The binder covers a largely helical surface of its target, a thioesterase domain-containing protein from Microbulbifer. Aromatic and aliphatic side chains line this patch, alongside charged residues and a loop near the start of the chain.

Target sequence: MTEPSPKEFRELVKGFFEQIPFNKQIGLEMRELDLEQLTLSAAFELRPELIGNIWKNILHGGVIATALDTVGGLTAMVAAYQRLGDIHWKEKAERLSKLGTVDMRVDYLKPGRGEHFLCKGSILRTGNKLVVTRMELFNDSEELIATGTATYLY

The starting design is a helical minibinder of 75 residues: DEAETERDLREFRRRVRHVGGERRRRVEDAIRQIEEIMPELRELRRRGLYHTSMYGLILASMLIGLIRAAKQLLQ

Structure prediction before any mutation:
Amino acid sequence: MTEPSPKEFRELVKGFFEQIPFNKQIGLEMRELDLEQLTLSAAFELRPELIGNIWKNILHGGVIATALDTVGGLTAMVAAYQRLGDIHWKEKAERLSKLGTVDMRVDYLKPGRGEHFLCKGSILRTGNKLVVTRMELFNDSEELIATGTATYLY
Amino acid sequence: DEAETERDLREFRRRVRHVGGERRRRVEDAIRQIEEIMPELRELRRRGLYHTSMYGLILASMLIGLIRAAKQLLQ
């Protein structure tokens, strides 16, 4: 009742995500946000600044880790937003502003080859203070090049 | 956006005077919360933090929801 429409909320989340300076630097753009399934996707394109091995023209492993973390973190933020429900806006804003990565594991499965990459985030568990997420990074051939599992504290 | 919110707020203040009971109390509460949020958003914009802070995201979300709720109650 006192919530923005799903469309309005997605637009606010997209604006927030894409204006984070490091996400802008990578060129991350939010694609899908499913508020019922708590899944999120974001995409970016290969650029010379993102290459880690110039001889093989593949993504820097740190860029891969960043994409997984920022997508996982945003997915976790949306889940926490929903779990906190209709509490006072100051408390909700304070709690969500504290959201941060506690732990992340990345498995690099294939070289980061491709021109376009899609990162997906989903929820494994939403608790009172922790959110556990899964993330996957795909190239433009739909090959899974990396996966992540992360825990966020809020 | 700020100008639009101020126009909505003026309309809510004017119309709530013709509503009674629980509906009136709910609209007045929404007006009060909008009035509390607006200075916070103005300060974040002044500091350049509106689009890059979680606080700004949450305040904007709440503001939109409150305006929608007030419009529904005054319908």

All structures and binding changes here are computed, not measured at the bench. Mutations are always in the binder, and each mutant is built on, and compared with, the running best.

When A60F is introduced, the predicted complex is weaker than the starting one. Alanine in the binder's third helix rests against target L12, whereas phenylalanine cannot be placed reliably. A rigid ring may fit poorly here, and alanine stays.

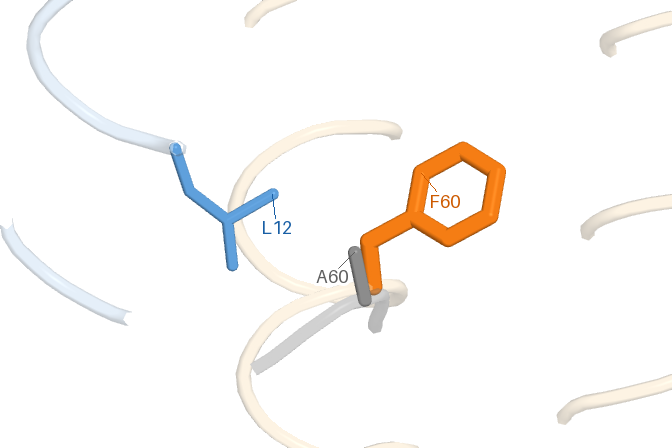
A60F beside target L12, with the old side chain gray, the new one orange and the target blue. Each close-up shows one of several predicted models, with close polar atoms joined by dashes; the description keeps to bonds found in a majority of the models.

The thing to know about S61I is that it greatly strengthens the modelled interaction. Serine touches target P4 and Y81; isoleucine keeps both and adds F9 and L12. A branched hydrocarbon probably fills this nonpolar space better than a small hydroxyl-bearing side chain. This mutant becomes the running best.

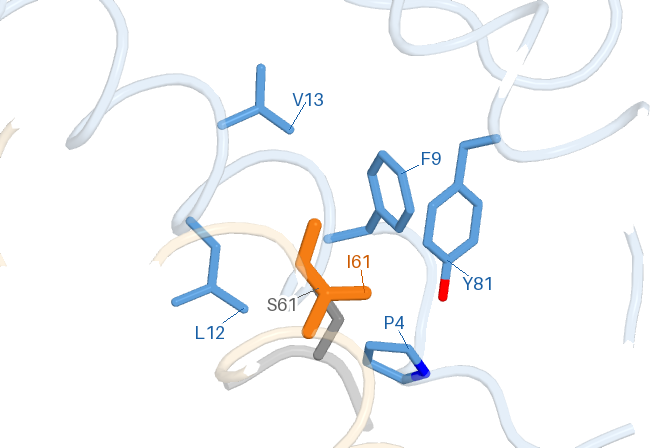
S61I among target P4, F9, L12, V13 and Y81.

As long as S53M and M54L are included together, the binder is expected to fall far short of the running best. Binder S53 only grazes target F16, while M54 lies against target F16, M77 and S97. Neither replacement has a dependable modelled position, and their effects cannot be separated. Both are dropped.

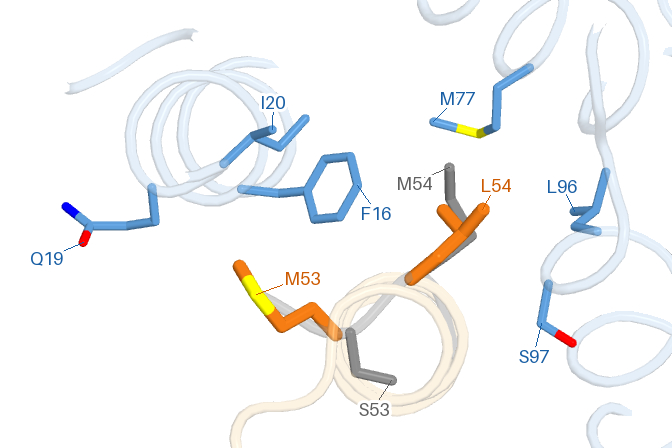
S53M and M54L near target F16, Q19, M77 and S97.

The I58F and R68L mutant, set against the running best, is a far weaker predicted binder. Binder I58 sits among target Y81, A93 and L96, and R68 lies along target P4 and S5. The new arrangement is uncertain, so contacts cannot say which mutation is costly. Neither is kept.

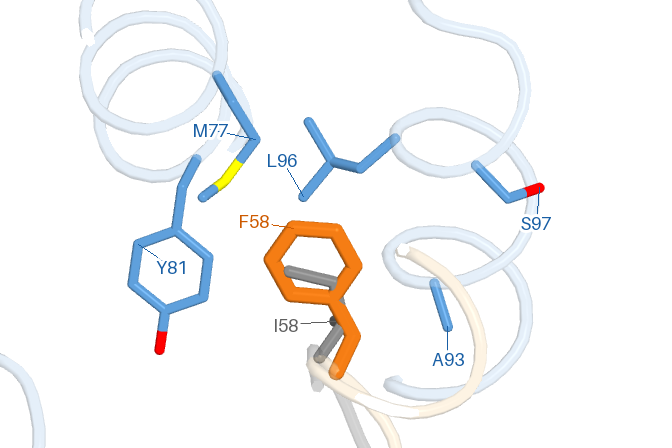
I58F with target M77, Y81, A93, L96 and S97.

A quick look at R68P: it seems to hurt predicted binding badly. Arginine meets target P4 and S5, but where proline would sit is unclear. Proline lacks the backbone NH that a helix uses for hydrogen bonding, so distortion may compound the loss of arginine. R68 stays.

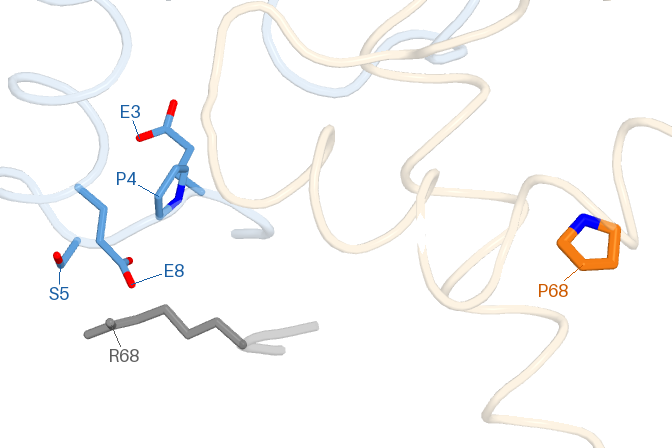
R68P laid onto the earlier design's pose, beside target E3, P4, S5 and E8.

In the computational screen, M54W is predicted to leave binding about unchanged. Tryptophan retains target F16 and M77, gives up S97, reaches G73, L74, L96 and L99, and hydrogen-bonds to the L99 backbone. The site apparently has room for the ring, but more contacts need not mean a better design. Methionine stays.

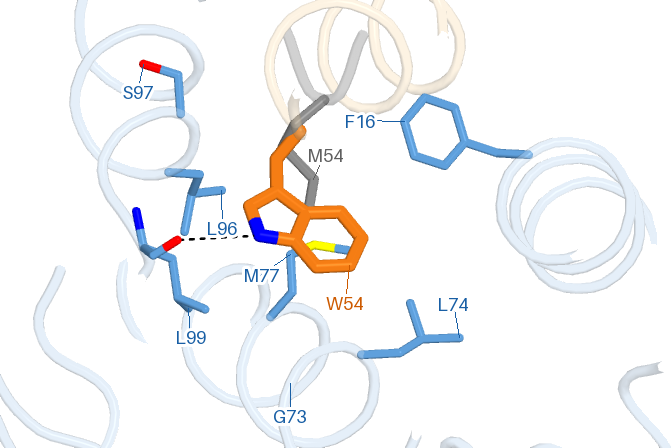
M54W among target F16, G73, L74, M77, L96 and L99.

When L59H and I61A are introduced, the modelled complex is much weaker. Histidine still touches target W89, as leucine does, but alanine at 61 keeps only target P4, losing F9, L12 and Y81. Emptying that space is a plausible cause, consistent with S61I, although the more polar histidine may contribute. The pair is discarded.

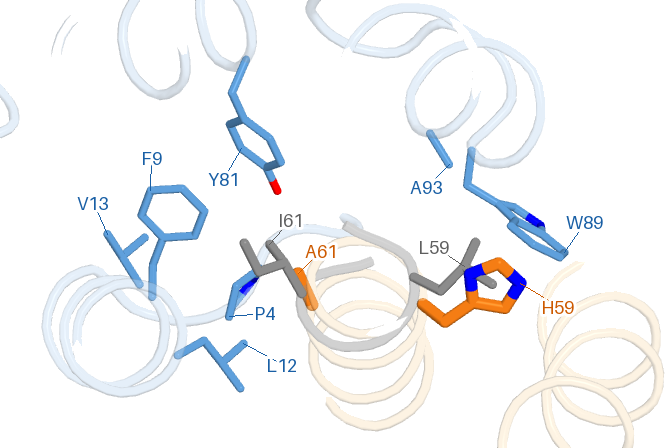
L59H and I61A with target P4, F9, L12, Y81 and W89.

The thing to know about R68W is that it sharply weakens the predicted interaction. Tryptophan keeps target P4 but loses S5, and binder L66 parts from target T2. Arginine is retained; its flexible, polar side chain may suit this target loop better than leucine, proline or tryptophan.

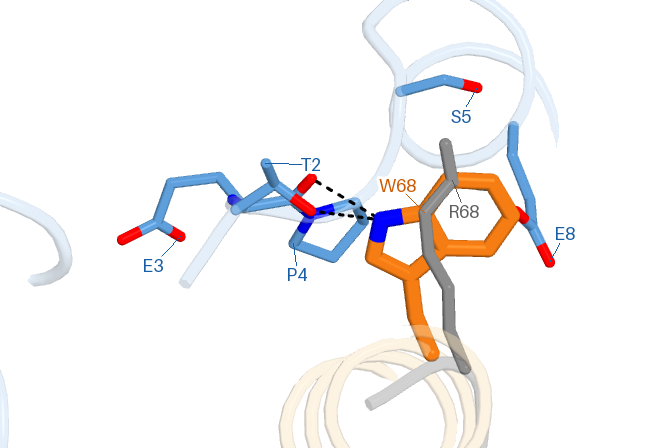
R68W beside target T2, E3, P4, S5 and E8.

With S53W included, the binder is expected to trail the running best by a wide margin. Serine, in the loop before the third helix, just brushes target F16, while tryptophan lies against F16, Q19, I20 and P21. These added contacts do not explain the decline. The loop may tolerate bulk poorly, and serine stays.

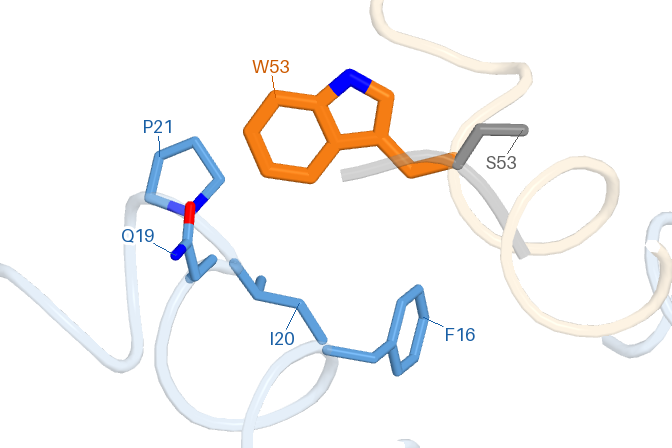
S53W near target F16, Q19, I20 and P21.

The I58L mutant, set against the running best, is a weaker predicted binder. Both isomers touch target Y81, A93 and L96, but binder M62 loses target K92 and binder R68 loses target P4. Moving the side chain's branch point may subtly change how the helix sits. Isoleucine remains.

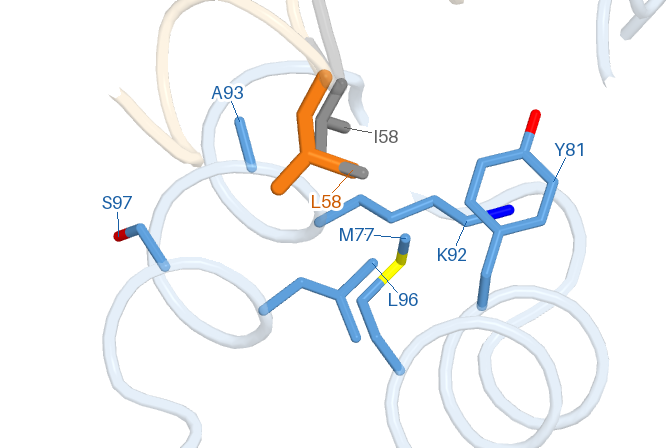
I58L among target Y81, K92, A93 and L96.

A quick look at I64A with L66F: the pair seems to help computed binding. Position 64 keeps target P4 and trades L12 for E8, while position 66 touches target T2 before and after. Binder R68 also gains a hydrogen bond to the backbone of target E3. The helix may settle better against the target's loop, though neither mutation can take sole credit. Both enter the running best.

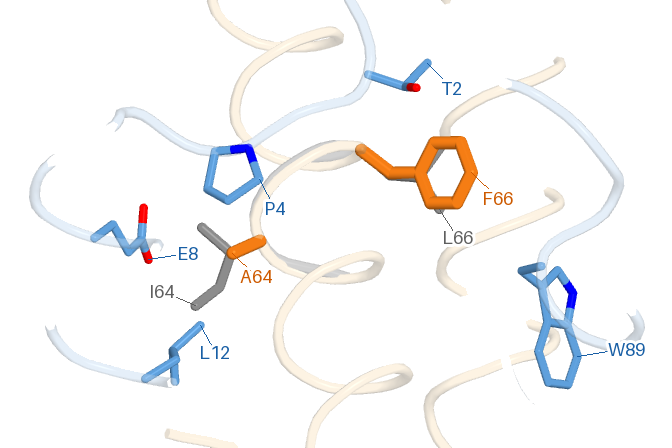
I64A and L66F with target T2, P4, E8, L12 and W89.

In the screen, A60R is predicted to strengthen binding. Alanine rests on target L12, whereas arginine only skims L12 and F16, so direct contacts do not account for the gain. A flexible, charged side chain may suit the edge of the interface. A60R is carried forward.

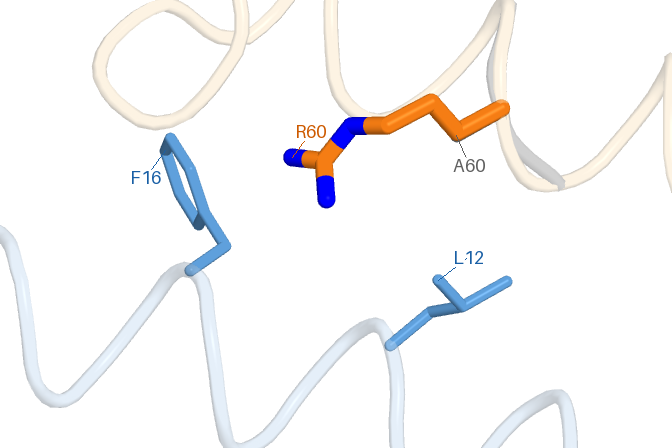
A60R beside target L12 and F16.

When L57W is introduced, the predicted complex is weaker. Tryptophan keeps leucine's contacts with target L12 and F16 and adds G15. Elsewhere some contacts form, but binder M54, Y55 and I58 lose target M77, E94 and Y81, respectively. The large ring may shift its neighbours, and leucine is kept.

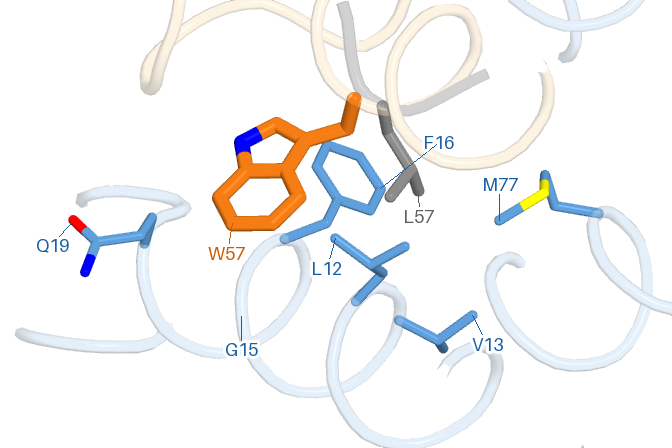
L57W near target L12, G15, F16 and M77.

The thing to know about R60K is that it leaves the modelled interaction essentially alone. Lysine leans on target L12, which arginine merely grazes. Their similar showing suggests that either long, positively charged side chain serves here. The running best keeps arginine.

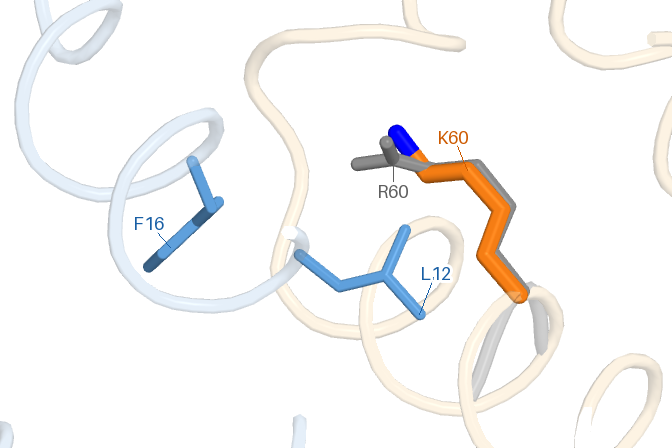
R60K beside target L12 and F16.

As long as I37Y and M54V are both included, the binder is expected to underperform the running best. Position 37, in the second helix, touches target W89 either way. Valine at 54 keeps target F16 and S97 but exchanges M77 for L96. Binder L57 picks up target M77, while binder E36 and M62 lose target W89. Either valine's shorter reach or tyrosine's bulk could be responsible, and neither is kept.

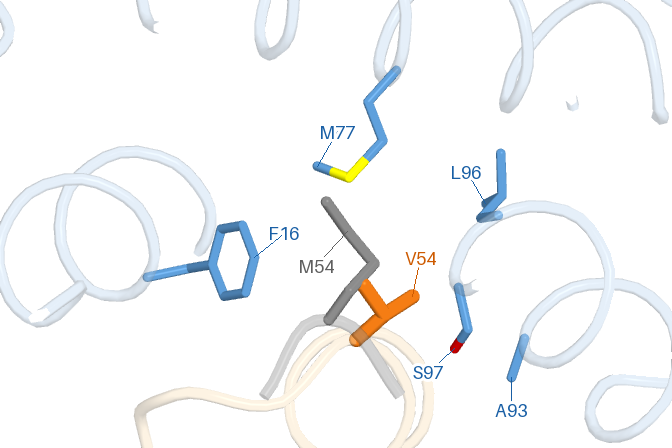
M54V among target F16, M77, A93, L96 and S97.

The L49I and M62A mutant, set against the running best, is a stronger predicted binder. Loop position 49 has no consistent target contact before or after. Alanine at 62 keeps target W89 while giving up methionine's contacts with Y81 and K92. Meanwhile binder E40 gains a salt bridge to target K90, and binder T52 and M54 reach target Q19 and L96, respectively. A smaller side chain may let the helices seat better, but the two mutations are not tested apart. Both are carried forward.

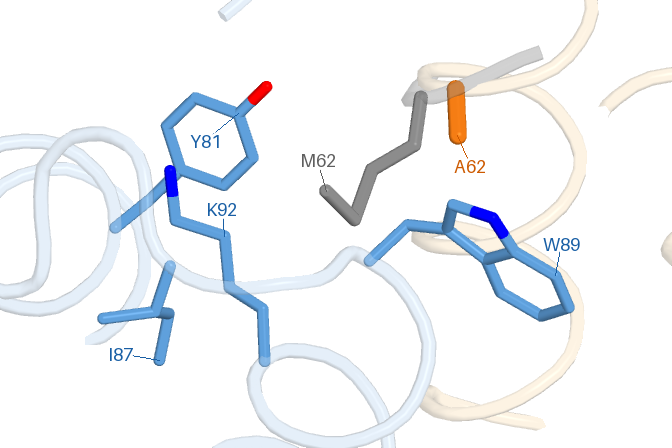
M62A with target Y81, I87, W89 and K92.

The best design overall combines L49I, A60R, S61I, M62A, I64A and L66F. It is predicted to bind far better than the start, with a confidently modelled interface.

Final sequence: DEAETERDLREFRRRVRHVGGERRRRVEDAIRQIEEIMPELRELRRRGIYHTSMYGLILRIALAGFIRAAKQLLQ

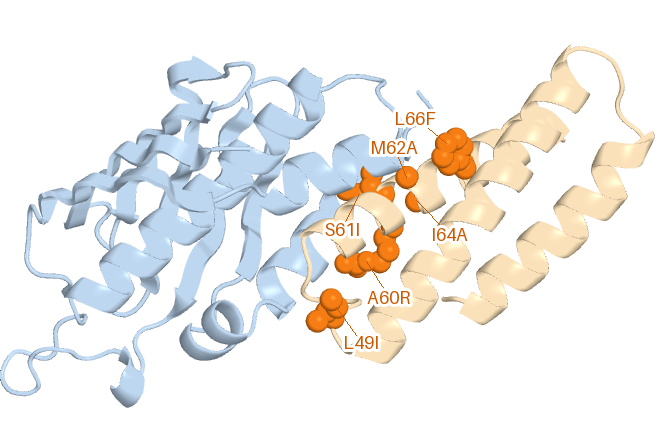
The final complex, with the target pale blue, the binder pale orange and side chains that differ from the start as orange spheres.

For this target, the predictions favor a nonpolar face on the binder's third helix, with side chains matched in size and shape. The clearest preference is isoleucine at 61, against target P4, F9, L12 and Y81. Beside it, they favor isoleucine at 58 against target Y81, A93 and L96, leucine at 57 against target L12 and F16, and methionine or tryptophan at 54 against target F16 and M77.

Around that core, they favor arginine at 68 along the target's N-terminal loop and arginine or lysine at 60. Target W89 is surrounded by binder Q33, E36, I37, L59, A62 and F66, while binder E40 pairs with target K90. Alanines at 62 and 64 are supported only together with L49I and L66F, respectively. The predictions argue against large aromatic rings at 53, 57 and 60, a small side chain at 61, and proline or tryptophan at 68. Above all, they give no reason to add bulk simply to touch more of the target.